The target is the bacterial large ribosomal subunit protein uL29: MNADELRSLEVVDLEAKVKALEEDLFKVRFQHATAQLSDTSKIGKAKRLLARARTLLAERKAAAAS

The starting antibody Fv, its heavy (HC) and light (LC) chains each numbered sequentially: VH: EVQLVESGGGLVQPGGSLRLSCAASGYTFSLHSTHWVRQAPGKGLEWVGMILPASRLIRFNPNFKDRFTISADTSKNTAYLQMNSLRAEDTAVYYCATTEDSFNAFAYWGQGTLVTVSS VL: DIQMTQSPSSLSASVGDRVTITCKSSQSIYDDDDDDNDLAWYQQKPGKAPKLLIYWADSLESGVPSRFSGSGSGTDFTLTISSLQPEDFATYYCQQYYSNTRTFGQGTKVEIK

In silico complex, binder last:
């Protein structure tokens, strides 16, 4: 999901998406640990996407509190 | 297991209308974009448009936005492609596709439904 | 819109050959924010839906044989099959997902001699 798509989500759906991305990162790490995934670049990209989604969620929560 | 099943294809006359359905299962339908891609017989793939059901964000290939609309019903985990003013060149197999959580390439595809526009 | 041009349109090769397909975008599809190229490669066999092979230009999809690889950045991309197998007879499409629209290349048909 790209940045524009993440920005289109309401806070509740963005929270759900962050949880899904956390689960996806766990899956990618599990696949690497079991030798099903030899390229670690996918782990790094999954981490960056999760960090972006978390940043957007934090910004939205801060805006709602003001 | 992720599954996408298209339905609603068939024979229709030029100028007619048809609604295609994409029934989704095995993932959180509302949080993944659903895309329509068509392929005319013997031709390449052509992206039609998409919907992100949770936000109702819709994007179209400009060639189709005047005649086609995209919608979704999250209670049924189903996306729709409404096609109006159909022409012979709209004859194609229509696929729906969706993404993984972490990338926007089309990781999952349905089997397609055939639309034939002929007199 | 971002146009995607594949080369060649078709090719014939023998089992065991190294096959290279190129894809060129009309503008850069490198995403500075994500440090990735928003390019995918798909394989399609007659009568079947396309199958994702590669995303982010060089990331292999789960279950895809390691003889497939992708490379390139910006506007110039390559799909390589290191040792062609009989089951690799198919049409291959590149696709950009950088912009708000999606664009496929016209396809490359690979025929086995």

All structures and outcomes here come from prediction, and no affinity was measured.

## Design 1: HC 57, 59, 102 and LC 34

The first design combined HC L57→K, HC R59→L, HC S102→I and LC D34→G. On the target, HC L57 had rested against E5 and S8, HC R59 had grazed D4, HC S102 had hydrogen-bonded to D24, and LC D34 had formed a salt bridge with R52.

The variant showed essentially unchanged predicted binding, so the starting design stayed. HC K57 lay against target D4 and S8, HC I102 met target A46, and LC G34 made a backbone hydrogen bond to target R48. New contacts may have offset the lost polar ones.

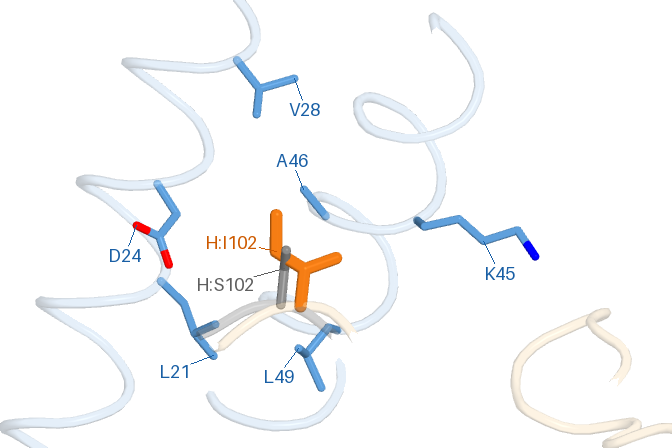
HC S102→I near target D24 and A46, with the old side chain gray, the new one orange and target residues blue. Dashes in these pictures mark polar contacts in a single prediction; a bond that most other predictions lack is treated as absent in the text.

## Design 2: HC 52

HC L52→A shortened a CDR-H2 leucine that lay against target M1 and E5.

This one was predicted to bind worse. Alanine still reached target E5 but lost M1, and nearby HC S55 let go of target S8. The leucine's bulk probably helped seat the loop.

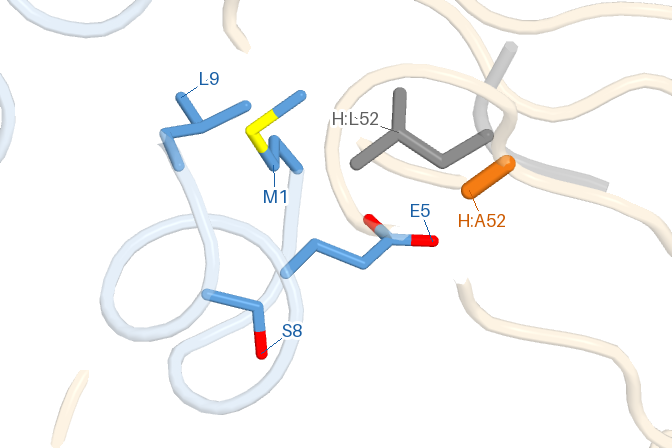
HC L52→A with target M1, E5, S8 and L9.

## Design 3: HC 57

HC L57→H put a polar ring in place of the leucine beside target E5 and S8.

Modelled affinity hardly moved, and the replacement was dropped. Histidine kept both contacts and added a hydrogen bond to target D4, so this position seemed tolerant of polar side chains.

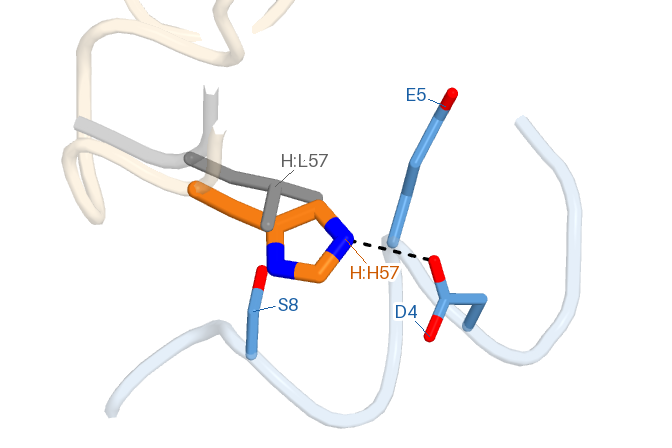
HC L57→H with target D4, E5 and S8.

## Design 4: HC 101

HC D101→G removed the CDR-H3 carboxylate that paired with target K17.

Introducing it lowered predicted binding sharply. Glycine made no steady contact, and LC Y55 lost its hydrogen bond to target K42. The salt bridge was probably an anchor, although glycine may also have loosened the loop.

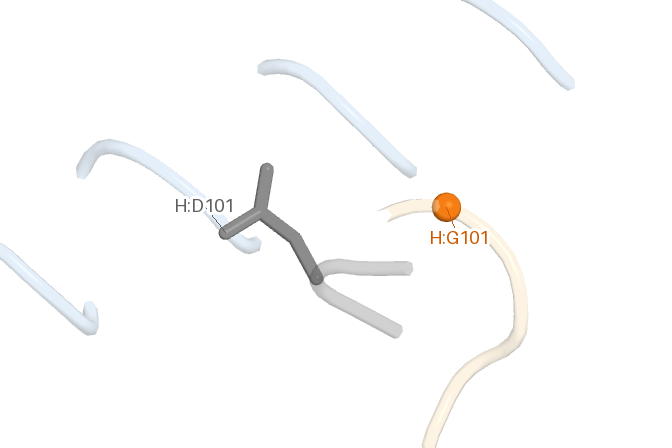
HC D101→G, with the old binder laid onto the new pose and no target residue close enough to draw.

## Design 5: HC 55, 99, 104 and LC 59

Next came HC S55→T, HC T99→I, HC N104→Q and LC S59→T. HC S55 had hydrogen-bonded to target S8 and HC N104 to the backbone of target M1. LC S59 had leaned on target K42, while HC T99 had no steady partner.

The computed result fell far below the best design so far. HC T55 touched target S8 without the hydrogen bond, and HC Q104 and LC T59 only brushed the target. Slightly larger side chains may have spoiled the short polar contacts, but no replacement could be singled out.

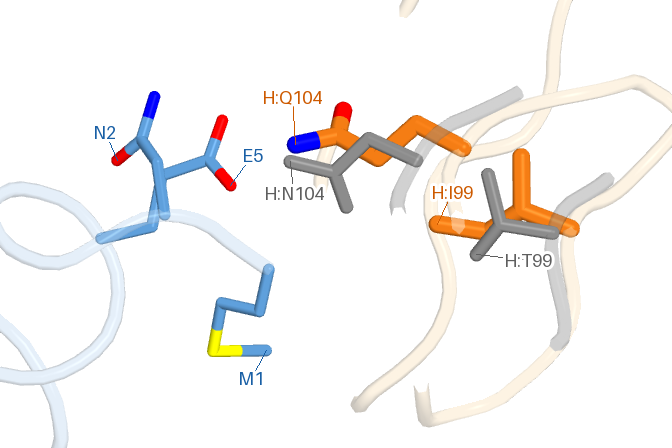
HC N104→Q and HC T99→I, with target M1, N2 and E5.

## Design 6: HC 55 and LC 36, 55, 56

This design joined HC S55→F with LC D36→N, LC Y55→F and LC W56→L. HC S55 had bonded to target S8. LC D36 had grazed target K45, LC Y55 had hydrogen-bonded to target K42, and LC W56 had covered both lysines.

The variant showed greatly reduced predicted binding. It could not be placed reliably on the target, which left no contacts to interpret.

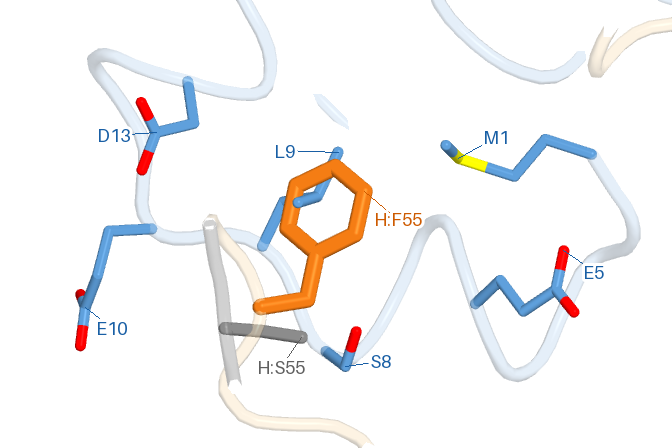
HC S55→F laid onto the earlier design's pose, near target E5, S8 and L9.

## Design 7: HC 52, 102 and LC 58, 102

The replacements were HC L52→M, HC S102→D, LC D58→I and LC R102→L. On the target, HC L52 had touched M1 and E5, HC S102 had bonded to D24, LC D58 had skimmed K45, and LC R102 had paired with E5.

Together they were predicted to bind worse. HC M52 kept only target M1, neither new LC side chain held a contact, and HC D102 sat close to target D24. Repulsion between those carboxylates plausibly contributed.

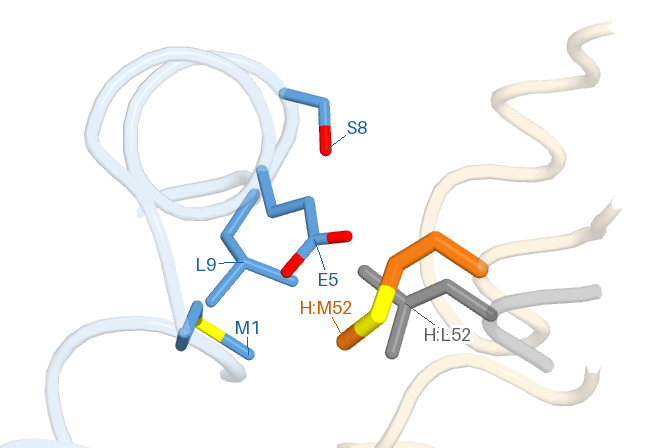
HC L52→M with target M1, E5, S8 and L9.

## Design 8: LC 59

LC S59→Y enlarged a CDR-L2 residue that rested against target K42.

Computed affinity was about the same, so the serine stayed. Tyrosine lay along target K42 and K45 and hydrogen-bonded to S41, but LC L60 lost its backbone bond to K42, perhaps cancelling the gain.

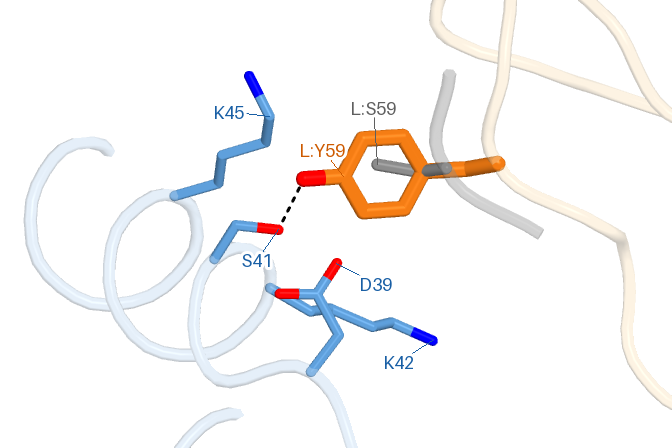
LC S59→Y with target D39, S41, K42 and K45.

## Design 9: HC 55

HC S55→H, on its own, replaced the serine bonded to target S8.

It was predicted to lower binding drastically, and no trustworthy pose emerged. Taken with the threonine and phenylalanine designs, this suggested a site with room for little more than serine.

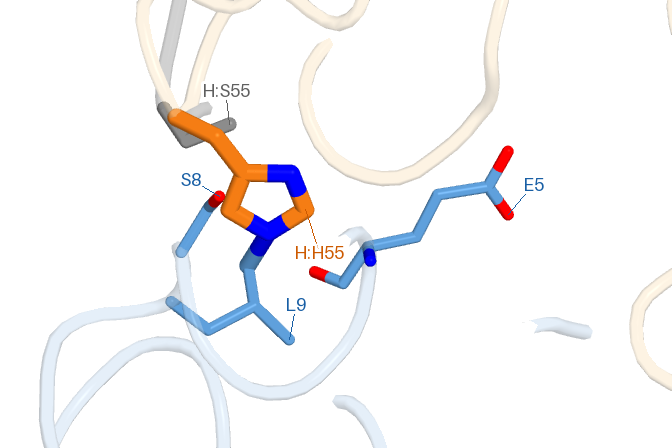
HC S55→H with target E5, S8 and L9.

## Design 10: HC 34, 52, 104 and LC 59

Here HC T34→I, HC L52→F, HC N104→E and LC S59→T came together. HC T34 had no steady contact, HC L52 had touched target M1 and E5, HC N104 had bonded to target M1, and LC S59 had met target K42.

The prediction was a step back from the best design so far. HC F52 traded target M1 for L9. HC E104 hydrogen-bonded to target N2 but brought negative charge near target E5, which lost its salt bridge to LC R102. Either shift could have been costly.

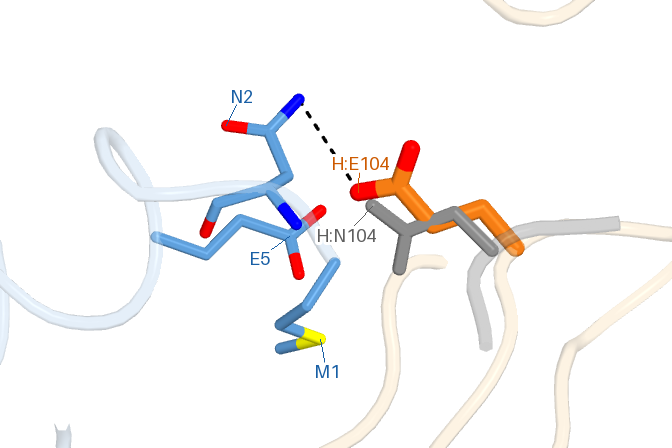
HC N104→E with target M1, N2 and E5.

## Design 11: LC 56

LC W56→L, now alone, shrank the CDR-L2 side chain spanning target K42 and K45.

The variant showed improved predicted binding and became the best design so far. Leucine kept target K45, while HC L31, HC S55 and HC S102 gained contact with target K17, L9 and A46, respectively. The smaller side chain may have let the heavy chain settle closer. Design 6 had apparently masked this benefit.

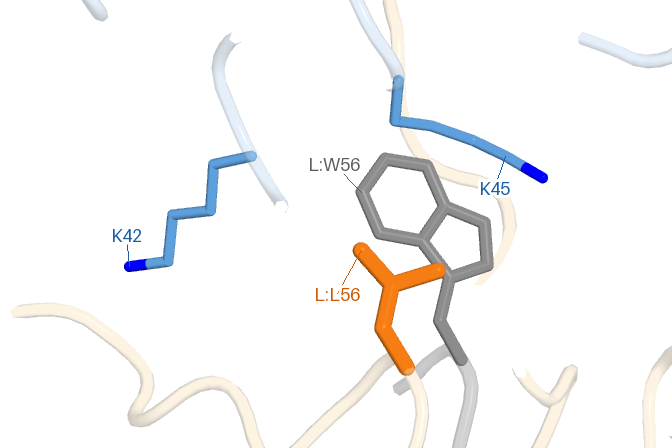
LC W56→L with target K42 and K45.

## Design 12: HC 55, 102 and LC 58, 59

To that design were added HC S55→D, HC S102→G, LC D58→S and LC S59→E. On the target, HC S55 had bonded to S8, HC S102 to D24, and LC S59 to D39 and S41, while LC D58 had grazed S41.

This combination was predicted to bind far worse and had no dependable pose. Losing HC S55 was a likely contributor, though the other replacements could also have mattered.

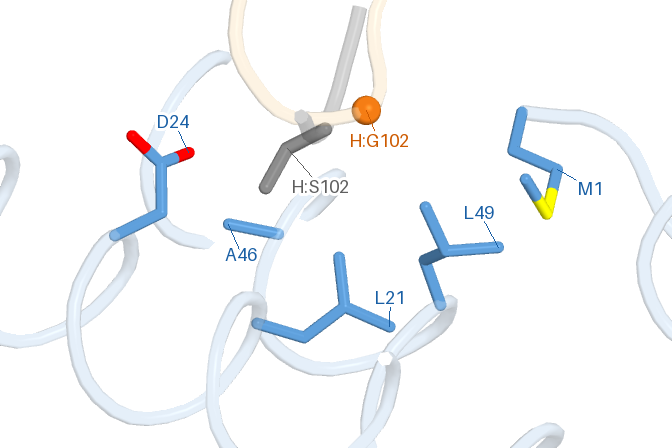
HC S102→G laid onto the earlier design's pose, near target L21, D24 and A46.

## Design 13: HC 102 and LC 33

HC S102→R was paired with LC D33→E. The serine had bonded to target D24 and touched A46, and the aspartate had skimmed target R48 and R52.

Modelled affinity dropped. HC R102 formed a salt bridge with target D24, but HC D101 lost its backbone hydrogen bond to target K17, and LC E33 remained peripheral. The long arginine may have displaced CDR-H3.

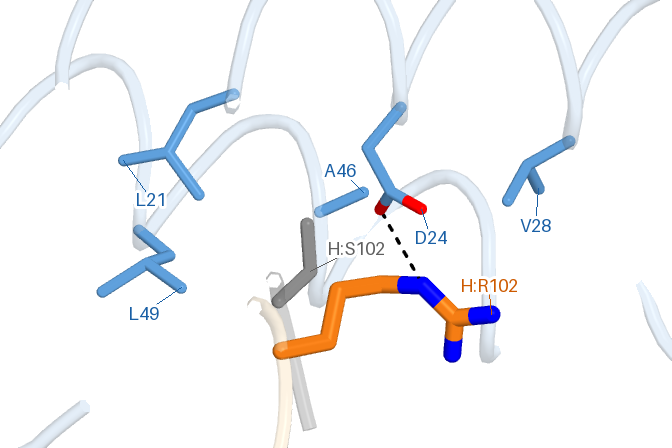
HC S102→R with target L21, D24, V28, A46 and L49.

## Design 14: HC 59 and 104

HC R59→K and HC N104→D changed an arginine that grazed target D4 and the asparagine bonded to the backbone of target M1.

The pair raised predicted binding, and both were carried forward. HC K59 formed salt bridges with target D4 and E5, while HC D104 kept the M1 bond but sat near the like-charged E5. The lysine looked the likelier source of the gain, although neither was tested alone.

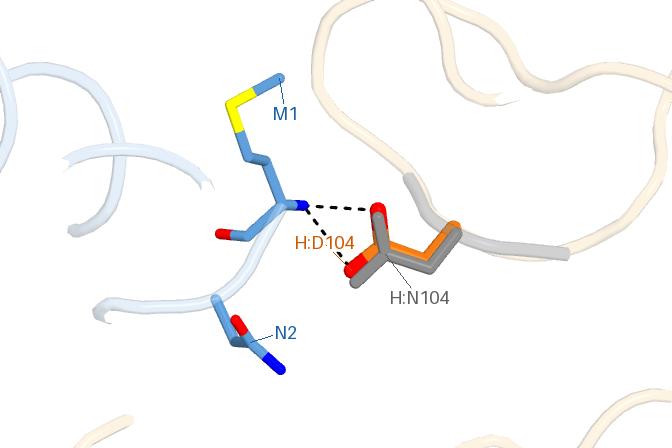
HC N104→D with target M1 and N2.

## Design 15: HC 101, 104 and LC 55, 101

This design made HC D101→E, the reversion HC D104→N, LC Y55→D and LC T101→P. HC D101 had paired with target K17 while lying near D24, and HC D104 had bonded to target M1 near E5. LC Y55, in the framework, had touched target K42, and LC T101 had no steady contact.

The prediction improved on the best design so far, and all were kept. HC E101 held target K17 and lay against A20 and D24, HC N104 bonded to the backbone of target M1 and N2, and HC E100 gained a salt bridge with target K27. The new LC residues made little or no contact. Reduced charge repulsion may have helped, but the credit could not be divided.

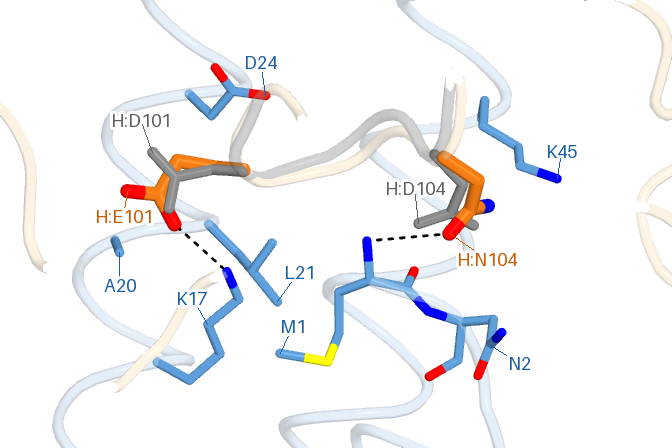
HC D101→E and HC D104→N, with target M1, N2, K17, A20 and D24.

## Design 16: HC 101

HC E101→D shortened the side chain that paired with target K17 and touched A20 and D24.

The variant showed about the same predicted binding, so glutamate stayed. Aspartate kept the salt bridge, though its charge again approached target D24. The carboxylate evidently mattered more than its reach, and the previous gain probably came from the other replacements.

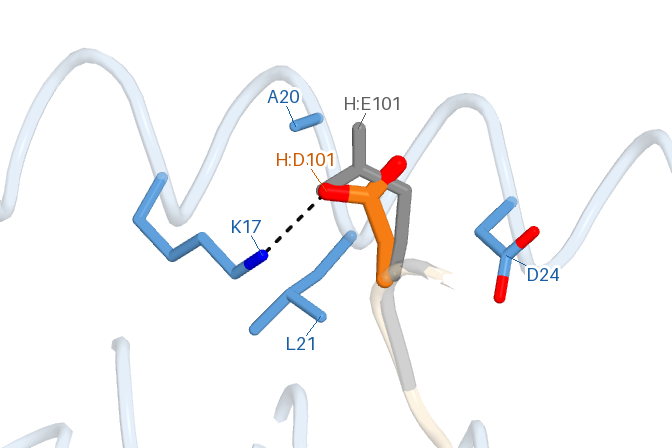
HC E101→D with target K17, A20, L21 and D24.

## Design 17: HC 102

HC S102→F put an aromatic ring where serine had bonded to target D24 and touched A46.

It was predicted to bind worse. Phenylalanine spread over target L21, D24, L25, A46 and L49, but the D24 hydrogen bonds disappeared, as did contacts from HC E100 to target K27 and HC F103 to target V28. The added packing apparently did not repay the disturbance to the loop.

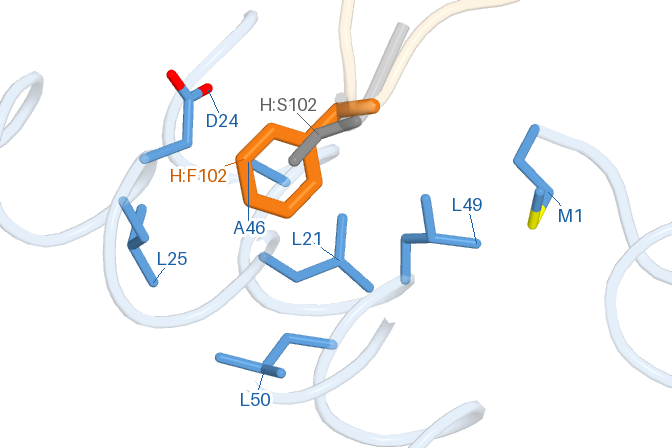
HC S102→F with target L21, D24, L25, A46 and L49.

## Design 18: HC 55, 57, 108 and LC 59

HC S55→T, HC L57→I, HC Y108→S and LC S59→R were combined. On the target, HC S55 had bonded to S8, HC L57 had touched E5 and S8, HC Y108 had grazed K27, and LC S59 had skimmed D39 and K42.

Computed affinity fell steeply, and no reliable pose was found. The cause could not be isolated, but every design that replaced HC S55 had fared this badly.

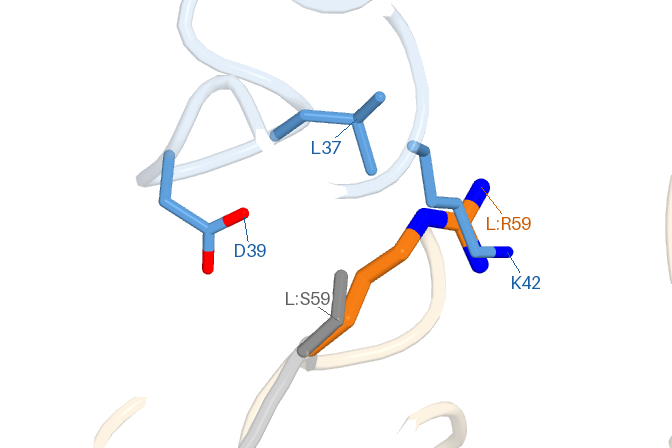
LC S59→R laid onto the earlier design's pose, near target L37, D39 and K42.

## What this target wants

Design 15 was the best overall, predicted to bind far better than the start and with a confidently modelled interface. It carried HC R59→K, HC D101→E, LC Y55→D, LC W56→L and LC T101→P.

Its sequence: VH: EVQLVESGGGLVQPGGSLRLSCAASGYTFSLHSTHWVRQAPGKGLEWVGMILPASRLIKFNPNFKDRFTISADTSKNTAYLQMNSLRAEDTAVYYCATTEESFNAFAYWGQGTLVTVSS VL: DIQMTQSPSSLSASVGDRVTITCKSSQSIYDDDDDDNDLAWYQQKPGKAPKLLIDLADSLESGVPSRFSGSGSGTDFTLTISSLQPEDFATYYCQQYYSNPRTFGQGTKVEIK

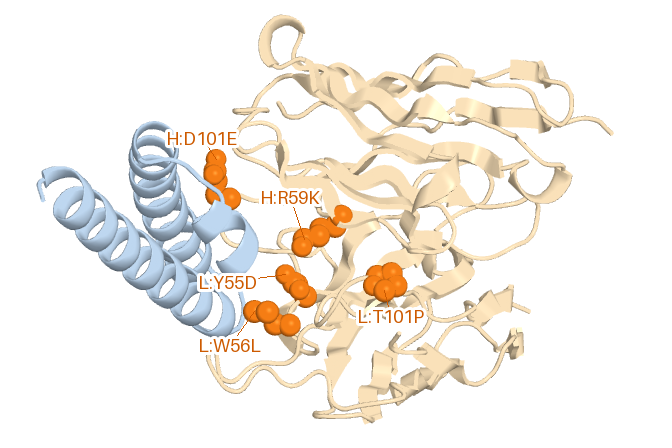
The whole final complex, with the target pale blue, the binder pale orange and side chains that differ from the start as orange spheres.

The predictions favored a close-fitting heavy chain: serine at HC 55 against target S8, leucine at HC 52 against target M1, E5 and L9, and either acidic residue at HC 101 for target K17. Serine at HC 102 suited target D24, although isoleucine was tolerated in one combination. With less direct evidence, they favored asparagine at HC 104 for the target's N-terminal backbone and lysine at HC 59 near target D4. HC L31, never varied, covered target L9, D13, A16 and K17.

On the light chain, they preferred leucine to tryptophan at LC 56, beside target K42 and K45, while acidic LC D34, D36 and E61 met the basic patch of target K42, K45 and R52. HC 57 accepted histidine and LC 59 tyrosine, without benefit.

The predictions argued against replacing HC S55, trimming HC L52, removing the acid at HC 101, or putting a bulky or charged side chain at HC 102. Extra contacts were no guarantee of a gain when existing hydrogen bonds and salt bridges gave way.